Recognition of a Coxiella burnetii MPN domain by an antibody Fv

The target was the MPN domain of the UPF0758 protein CBUD_1789 from Coxiella burnetii: QLGCTQDAQQLLYAQLRHHESEVFACLFLDNRHRIIQFEKLFYGSINQASVHPREIIKRALYHNSAALIVAHNHPSGVPDPSQADRAATTHLKEALALIDVRLLDHIIIGDRNSFSFAESGLL

The starting design was an antibody Fv, numbered here sequentially along each chain: VH: EVQLVESGGGLVKPGGSLRLSCAASGFTFSDYFMHWVRQTPEKRLEWVATILFDGNRKYFPDSVKGRFTISRDNAKNSLYLQMNSLRAEDTAVYYCARFDLGLDTFKLIGLDVWGQGTTVTVSS VL: DIVMTQTPLSLSVTPGQPASISCKSSQRLVGSNGKGALNWYLQKPGQSPQLLIYYVSNRFSGVPDRFSGSGSGTDFTLKISRVEAEDVGVYYCMQMVRAPPTFGGGTKVEIK

In silico complex, binder last:
């Protein structure tokens, strides 16, 4: 699982680092935390209006997911989570729990580094 | 105005079957999880079934699993509970209820709208 | 299953006086902020349950500010600062932190 988190960070960094606007993406995982699918779902500033747990839940159900890792980039280059990032993460975790899907991490991609909610104890 | 209206309750003998319906109006039905919750004669509230947006994912407690089926028709804004092999302990008022994920507030709201209930009595 | 235990089972209150209802869970109801999805419902005589408080302390739309919720962990409280005649009924807590969702046994509130 820790190795899966590091592999996920590398993949997400490669996929998101080049976007000039905020992009929110999901890694859909099976019961053994193997990647089923990667999808970029929402574009533009991450807030209540742009992050839609209903759509994330629909995609998780479509892929028959057991777990997710979610990610977005900060075009500013600073990967520190905003208050909105923290609120949305908590809400998504609780919503996914209703359907027996674990939120394993939320990763924020900056210019040179990333921020992991799980590694920081914020999940 | 947001409304849920149940129907289909009645008196049935043990082993019998009954189908409950719930008609929804005043909101986008397909955006919500839907639940059935029952209230026993002792006034206990018990969750009975959940159905997700797409109608394919369904959840039940062990007490009714295998005997009850939940379904929805999003085109008709309707929720159903098929109850088979009914037992005396299934006697209750059955409510349909809407589950609000709290998308505007980033906090789960839960069962925010309930119907008026329909009474199911299982006795000889 | 998480067992939700309410006390008292009933209360008789003089109008205008406060009331307090306790709900205790058999396991911690912990979200990332130390709180979880714990709700309070009122069922007035002859009616279905109606949502009063969601997520421990948030009043649902249209609920008077004399109702307040608090608590964390295993201990949760609903308070009515001044009971009115329209507050009569049975109050239930409900948790949605862990499947299956479960309700407390109810607290009947009457006017004396």
């Amino acid at each position: 699982q820790l190795g899966c988190t590091q592999d996920a960070q590398q993949l997400l960094y490669a996929q998101l680092r080049h976007h000039e606007s905020e992009v929110f993406a999901c890694l859909f995982l099976d019961n053994r935390h193997r990647i089923i699918q990667f999808e970029k779902l929402f574009y533009g500033s991450i807030n209540q209006a742009s992050v839609h747990p209903r759509e994330i839940i629909k995609r998780a159900l479509y892929h028959n997911s057991a777990a997710l890792i979610v990610a977005h980039n900060h075009p500013s280059g600073v990967p520190d989570p905003s208050q909105a990032d923290r609120a949305a993460t908590t809400h998504l975790k609780e919503a996914l729990a209703l359907i027996d899907v674990r939120l394993l991490d939320h990763i924020i991609i900056g210019d040179r580094n990333s921020f992991s909610f799980a590694e920081s104890g914020l999940l | 105005e947001v409304q849920l209206v149940e129907s289909g309750g009645g008196l049935v003998k043990p082993g019998g079957s009954l189908r409950l319906s719930c008609a929804a109006s005043g909101f986008t039905f397909s955006d919500y999880f839907m639940h059935w919750v029952r209230q026993t004669p002792e006034k206990r509230l018990e969750w009975v079934a959940t159905i997700l947006f797409d109608g394919n994912r369904k959840y039940f407690p062990d007490s009714v699993k295998g005997r009850f089926t939940i379904s929805r028709d999003n085109a008709k804004n309707s929720l159903y509970l098929q109850m088979n092999s009914l037992r005396a302990e299934d006697t209750a008022v059955y409510y349909c209820a809407r589950f609000d994920l709290g998308l505007d507030t980033f906090k789960l709201i839960g069962l925010d709208v309930w119907g008026q209930g329909t009474t199911v009595t299982v006795s000889s | 299953d998480i067992v939700m235990t309410q006390t008292p089972l009933s209360l008789s209150v003089t109008p205008g006086q406060p009331a307090s209802i306790s709900c205790k869970s058999s396991q911690r109801l912990v979200g990332s902020n130390g709180k979880g999805a714990l709700n309070w419902y009122l069922q007035k005589p002859g009616q279905s349950p109606q949502l009063l408080i969601y997520y421990v302390s948030n009043r649902f739309s249209g609920v008077p500010d004399r109702f307040s919720g608090s608590g964390s962990g295993t201990d949760f409280t609903l308070k009515i600062s001044r009971v009115e005649a329209e507050d009569v009924g049975v109050y239930y807590c409900m948790q949605m932190v862990r499947a299956p969702p479960t309700f407390g046994g109810g607290t009947k509130v009457e006017i004396k």

All structures and binding outcomes described here were computed, and none was measured.

The Fv sat on a mostly helical surface. Heavy-chain Phe33, Leu52, Phe99 and Leu108 covered a hydrophobic patch comprising target Ile57, Leu61, Leu98 and Ile99. Around it, heavy-chain Asp31 formed a salt bridge with target Arg54, CDR-H3 reached target Gln48 and His91, and light-chain Tyr55 hydrogen-bonded to target Glu94. Each step was made on, and compared with, the best design so far, called the working design.

Step 1. Heavy-chain p.Leu101Phe changed a CDR-H3 residue whose backbone hydrogen-bonded to target His91. The prediction showed neither gain nor loss, and leucine stayed. The ring added contacts with target Ile57 and Ala95 while the backbone bond persisted, suggesting that either hydrophobic side chain served.

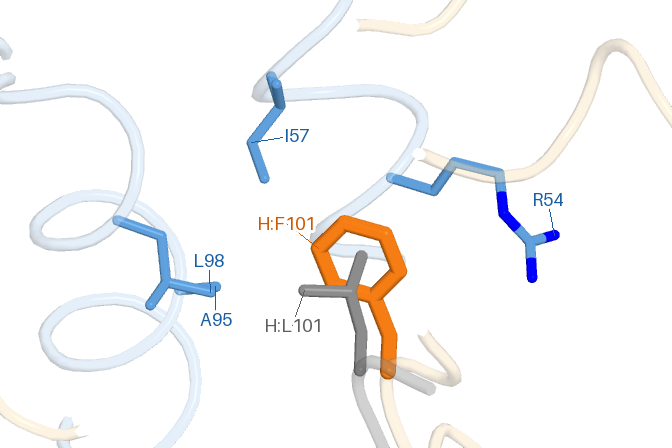
Heavy-chain p.Leu101Phe, with the old side chain gray, the new one orange, and target Arg54, Ile57, Ala95 and Leu98 blue. Each close-up shows one of several predicted models, with close polar atoms joined by dashes; only those that persist from model to model count as bonds in the text.

Step 2. Heavy-chain p.Phe53Tyr/p.Arg57Gly altered CDR-H2, where phenylalanine lay against target Arg54, Ile57 and Lys58, and arginine met target Leu61 and Asn64. Predicted binding remained comparable, and neither mutation was kept. Tyrosine retained only target Arg54, and glycine made no lasting contact. New contacts elsewhere, including light-chain Ser32 with target Leu122, may have compensated.

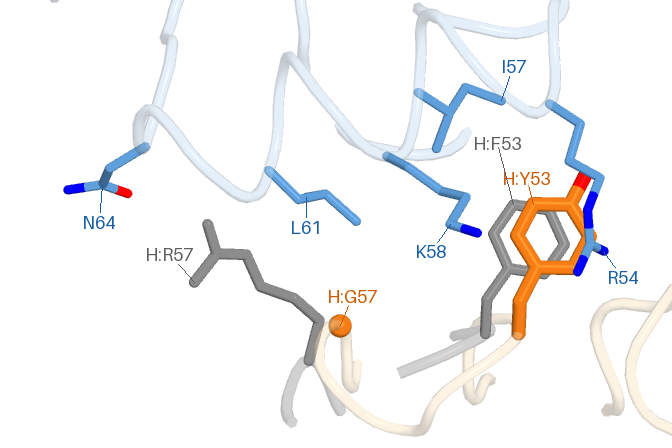
Heavy-chain p.Phe53Tyr/p.Arg57Gly beside target Arg54, Ile57, Lys58, Leu61 and Asn64.

Step 3. Light-chain p.Ala37Pro replaced a CDR-L1 alanine that had no consistent contact with the target. Modelled binding improved slightly, and proline entered the working design. It only grazed target Glu94, so its contribution may have been to stiffen the loop.

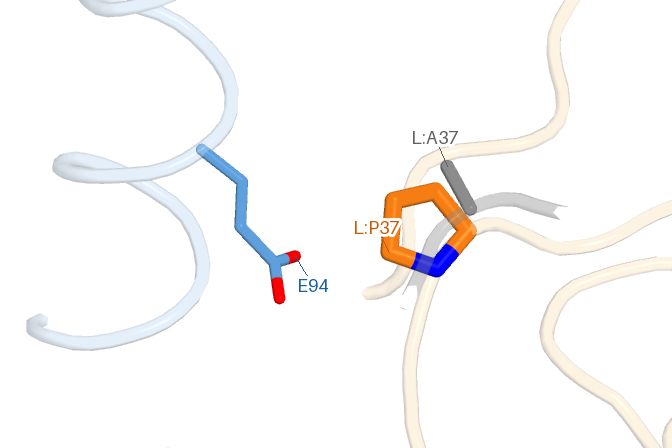
Light-chain p.Ala37Pro beside target Glu94.

Step 4. Heavy-chain p.Phe106Gly removed a CDR-H3 ring resting on target Ala49, Ala87, Ala88 and His91. The mutation left predicted affinity about the same and was not kept. Glycine scarcely reached the target, but the backbone of heavy-chain Thr105 gained a hydrogen bond to target Gln48, perhaps offsetting the lost packing.

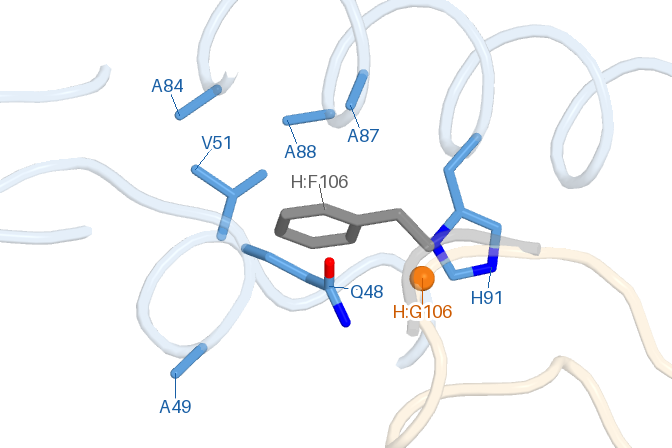
Heavy-chain p.Phe106Gly with target Gln48, Ala49, Ala87, Ala88 and His91.

Step 5. Heavy-chain p.Phe99Gln replaced the CDR-H3 ring that pressed against target Leu98. The variant was predicted to bind far worse and was dropped. Its placement was too uncertain for contacts to be read, although a polar amide would plausibly be costly to bury against leucine.

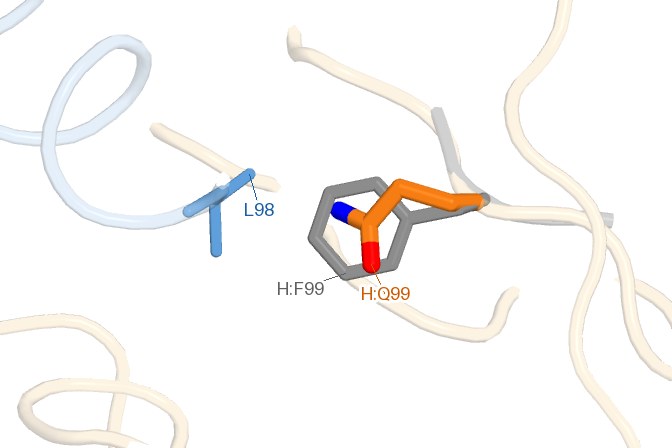
Heavy-chain p.Phe99Gln with target Leu98.

Step 6. Heavy-chain p.Phe33Ile/p.Lys107Asn changed a CDR-H1 ring, then lying on target Leu98 and Ile99, and a CDR-H3 lysine that brushed target His91. Predicted binding deteriorated, and both mutations were discarded. Asparagine brushed the same histidine, whereas isoleucine kept only a faint contact with target Ile99. Lost aromatic packing was a likely cause, but neither mutation was tested alone.

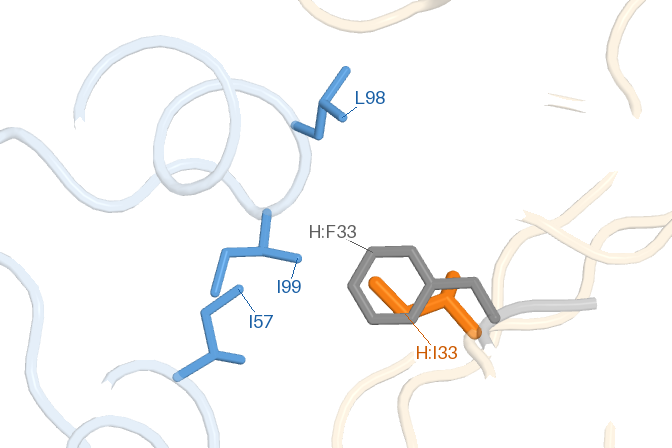
Heavy-chain p.Phe33Ile with target Ile57, Leu98 and Ile99.

Step 7. Heavy-chain p.Arg57Tyr/p.Phe99Leu replaced the arginine hydrogen-bonded to target Asn64 and the Leu61 backbone, together with the ring on target Leu98. This variant was predicted to bind more readily and became the working design. Tyrosine lay across target Leu61 and Ile99, while leucine maintained the contact with target Leu98. Both seemed suited to the hydrophobic patch, and the credit could not be divided between them.

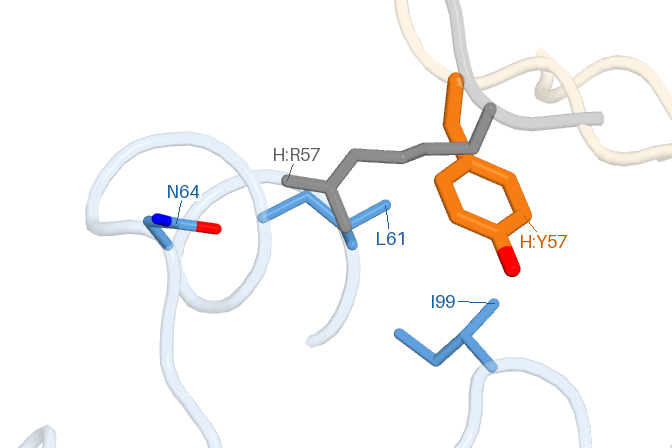
Heavy-chain p.Arg57Tyr with target Leu61, Asn64 and Ile99.

Step 8. Heavy-chain p.Asp104Leu removed a CDR-H3 charge in marginal contact with target Gln48. Computed binding was preserved, and aspartate stayed. Leucine hydrogen-bonded to that glutamine through its backbone, suggesting that the side chain mattered little here.

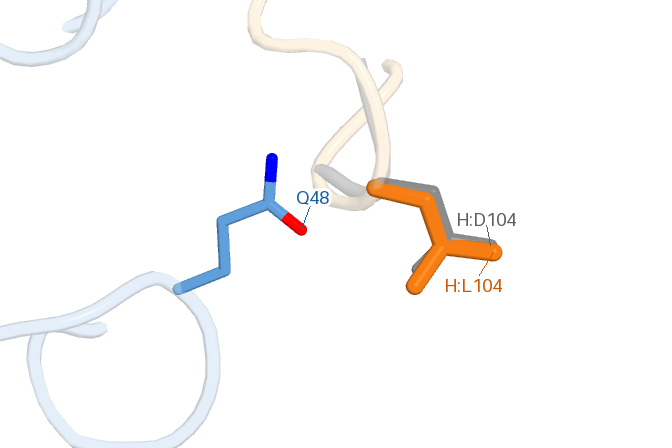
Heavy-chain p.Asp104Leu beside target Gln48.

Step 9. Heavy-chain p.Phe106Asp put a carboxylate in place of the ring covering target Gln48, Ala87, Ala88 and His91. The mutation decreased predicted affinity and was rejected. Aspartate hydrogen-bonded to the histidine but no longer packed against the alanines. Since glycine had been tolerated, the penalty probably came from drawing a charge out of water beside a nonpolar surface.

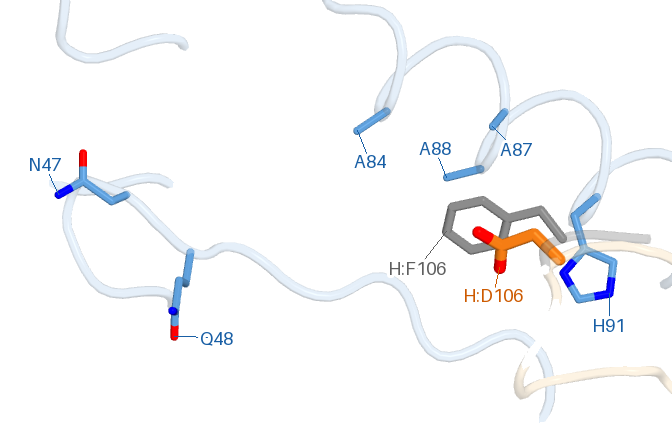
Heavy-chain p.Phe106Asp with target Gln48, Ala87, Ala88 and His91.

Step 10. Heavy-chain p.Phe53Glu substituted an acid for the ring lying along target Arg54 and Lys58. The variant bound worse in the prediction and was dropped. The Fv adopted a different pose, in which glutamate formed a salt bridge with target Lys58 but approached target Glu55. Repulsion and lost packing may have outweighed the new ion pair.

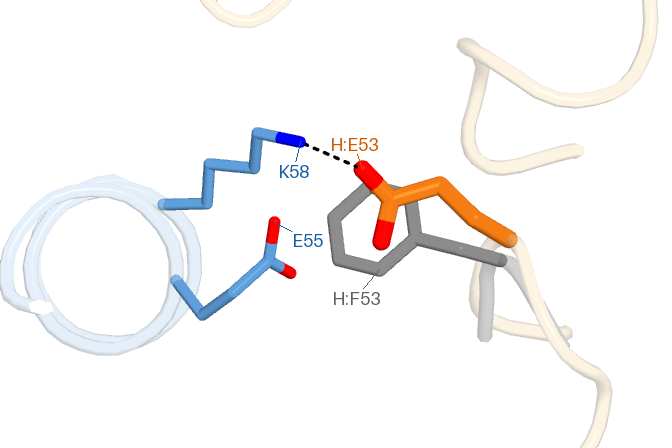
Heavy-chain p.Phe53Glu near target Glu55 and Lys58, with the previous binder superimposed on the new pose.

Step 11. Heavy-chain p.Gly102Tyr added a large side chain where CDR-H3 just touched target His91. Predicted binding deteriorated sharply, so glycine remained. Tyrosine merely skimmed target Arg54, while heavy-chain Tyr57 and Leu99 lost their packing against target Ile99 and Leu98, respectively. The loop may have needed glycine's small size or backbone freedom to seat properly.

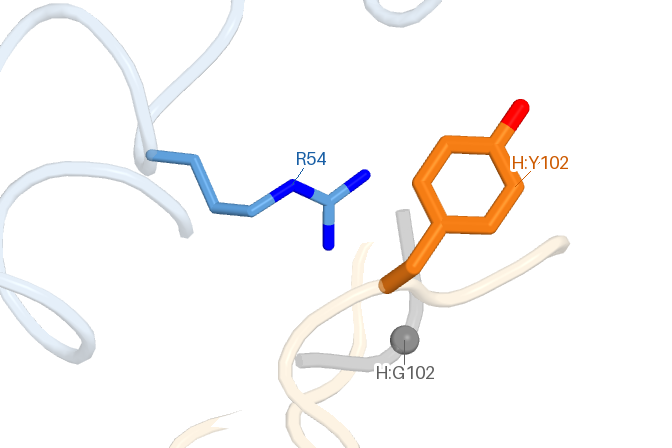
Heavy-chain p.Gly102Tyr beside target Arg54.

Step 12. Heavy-chain p.Phe106Gly was repeated in the updated working design, removing the ring from target Gln48, Ala87, Ala88 and His91. The variant was expected to bind about as readily, and phenylalanine stayed. Glycine made only glancing contacts with target Gln48 and His91, again suggesting that this extensively packed ring was dispensable.

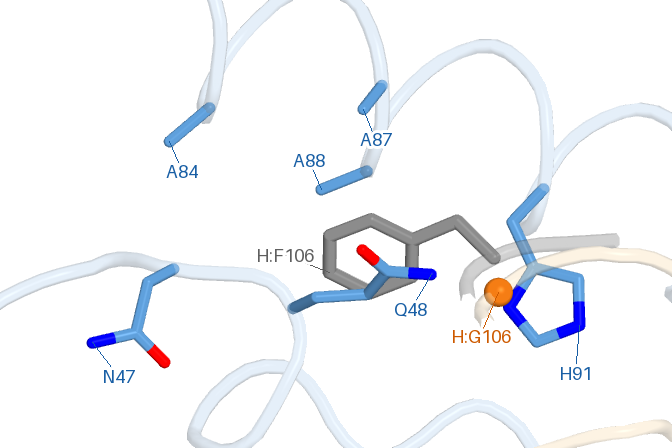
Heavy-chain p.Phe106Gly with target Asn47, Gln48, Ala87, Ala88 and His91.

Step 13. Heavy-chain p.Leu103Tyr enlarged the CDR-H3 residue resting on target Pro53. Modelled binding was essentially unchanged, and the mutation was not kept. Tyrosine packed along target Gln48, Ala49, Val51, His52 and Pro53, hydrogen-bonding to all but the proline. The cost of displacing water, or losses elsewhere such as heavy-chain Tyr57 leaving target Ile99, may have cancelled these gains.

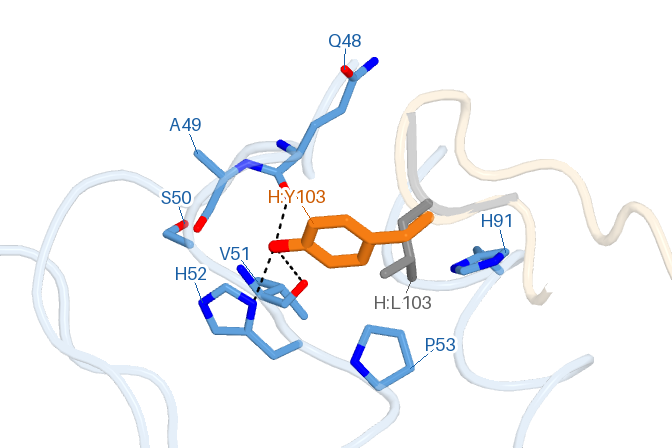
Heavy-chain p.Leu103Tyr with target Gln48, Ala49, Val51, His52 and Pro53.

Step 14. Light-chain p.Pro37Asn replaced the proline, which by then sat against target Glu94. The mutation greatly decreased predicted affinity and was discarded. Asparagine found no stable partner on the target, and heavy-chain Tyr57 and Leu99 lost contact with target Ile99 and Leu98, respectively. Because alanine had been only slightly inferior to proline, asparagine probably disturbed the seating of the Fv beyond any loss of rigidity.

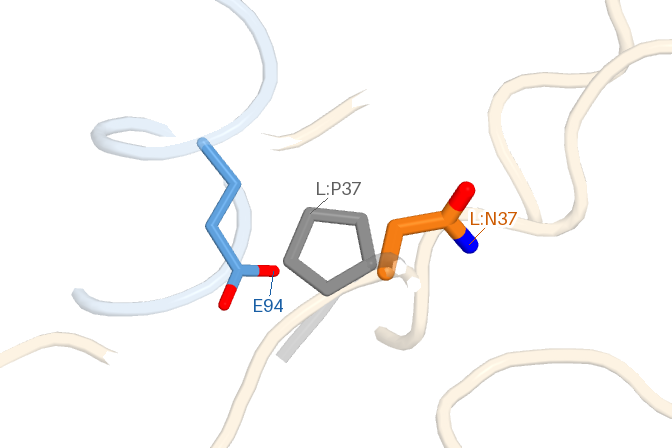
Light-chain p.Pro37Asn with target Glu94.

Step 15. Heavy-chain p.Phe53Leu exchanged the ring on target Arg54 and Lys58 for a smaller aliphatic group. The variant was predicted to bind worse and was dropped. Leucine held only the arginine, and heavy-chain Phe33, Leu52 and Tyr57 each lost a contact with the hydrophobic patch. Tyrosine had been tolerated here in step 2, albeit with a second mutation, so an aromatic ring may have supported the neighbouring packing.

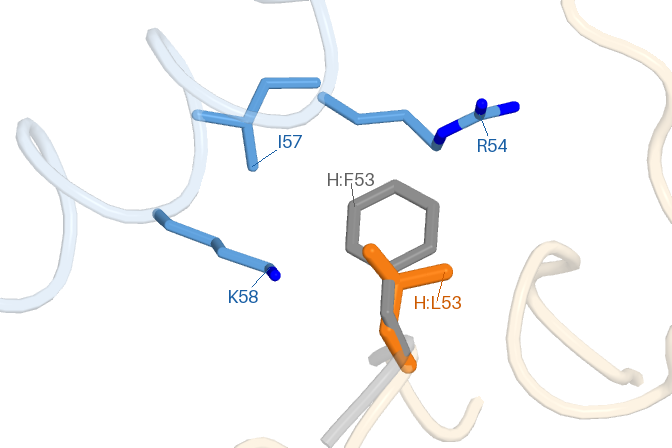
Heavy-chain p.Phe53Leu with target Arg54, Ile57 and Lys58.

Step 16. Heavy-chain p.Leu101Asn placed an amide on the residue whose backbone bonded to target His91. Computed binding deteriorated severely, and leucine was retained. The bond survived and asparagine touched target Leu98, but heavy-chain Phe33 and Leu52 parted from target Ile57 and Leu61, respectively. Given the tolerance of phenylalanine, the site appeared to require a nonpolar side chain.

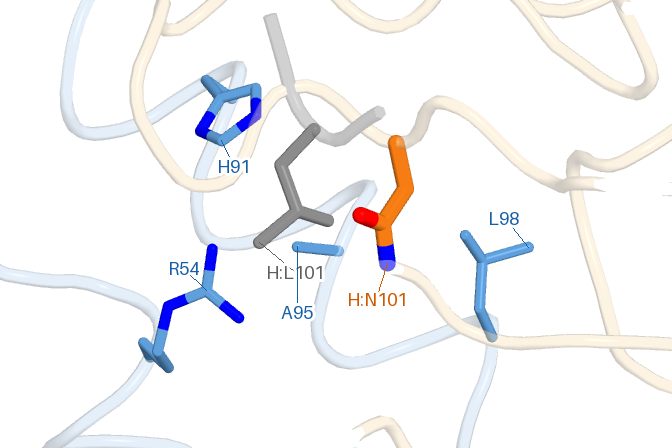
Heavy-chain p.Leu101Asn with target Arg54, His91, Ala95 and Leu98.

Step 17. Heavy-chain p.Phe106Tyr added a hydroxyl to the ring on target Gln48, Ala87, Ala88 and His91. The variant was predicted to bind about as well, leaving the working design unchanged. Tyrosine still covered both alanines and the histidine, and its hydroxyl apparently added nothing useful.

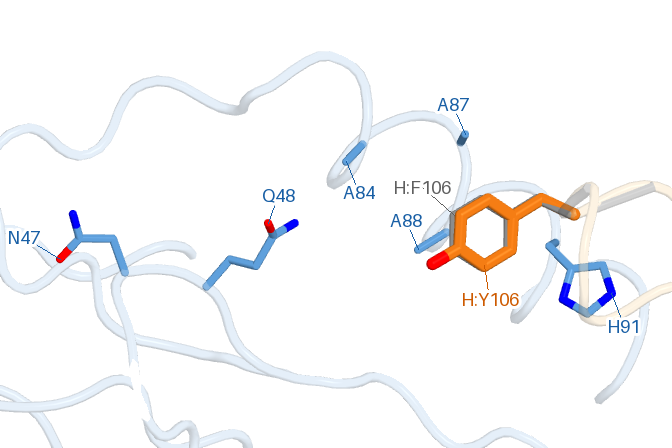
Heavy-chain p.Phe106Tyr with target Gln48, Ala87, Ala88 and His91.

Step 18. Heavy-chain p.Leu103Ile moved the branch point of the side chain on target Pro53. Predicted binding was slightly improved, and the mutation was kept. Isoleucine reached both target Pro53 and Arg54, and heavy-chain Phe53 regained target Ile57, consistent with a somewhat closer fit.

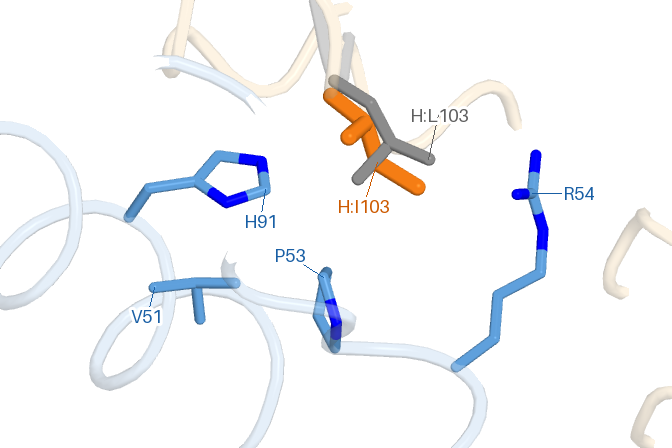
Heavy-chain p.Leu103Ile with target Val51, Pro53, Arg54 and His91.

The best design combined heavy-chain p.Arg57Tyr/p.Phe99Leu/p.Leu103Ile with light-chain p.Ala37Pro. Its interface was modelled with confidence, and it was predicted to bind far better than the starting design. Its sequence was: VH: EVQLVESGGGLVKPGGSLRLSCAASGFTFSDYFMHWVRQTPEKRLEWVATILFDGNYKYFPDSVKGRFTISRDNAKNSLYLQMNSLRAEDTAVYYCARLDLGIDTFKLIGLDVWGQGTTVTVSS VL: DIVMTQTPLSLSVTPGQPASISCKSSQRLVGSNGKGPLNWYLQKPGQSPQLLIYYVSNRFSGVPDRFSGSGSGTDFTLKISRVEAEDVGVYYCMQMVRAPPTFGGGTKVEIK

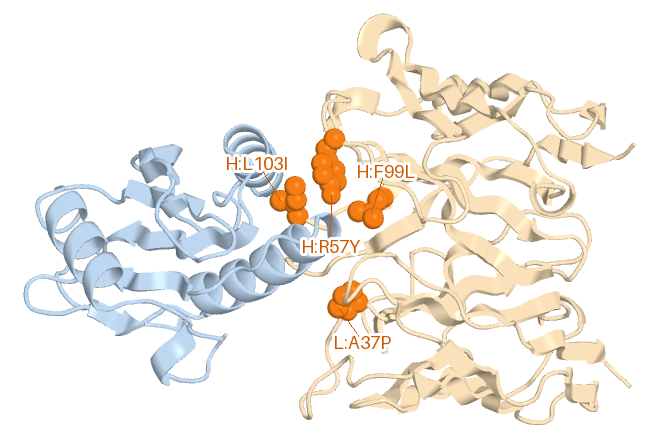
The final complex, with the target pale blue, the binder pale orange, and side chains that differ from the start as orange spheres.

The predictions favoured nonpolar coverage of target Ile57, Leu61, Leu98 and Ile99, supplied by heavy-chain Phe33 and Leu52 and the jointly introduced Tyr57 and Leu99. Elsewhere in the heavy chain they favoured an aromatic ring at 53, leucine or phenylalanine at 101, glycine at 102 and, narrowly, isoleucine at 103. Beside target Glu94, light-chain Tyr55 provided a hydrogen bond, and proline was slightly preferred to alanine at light-chain 37.

The substitutions predicted to harm binding were amides at heavy-chain 99 and 101 or light-chain 37, acids at heavy-chain 53 and 106, leucine at heavy-chain 53, and a bulky ring at heavy-chain 102. Heavy-chain 104 and 106 accepted the uncharged replacements tried, and extra hydrogen bonds to the target loop around Gln48 brought no predicted gain. Above all, the predictions favoured keeping the binder seated on the hydrophobic face of the helices.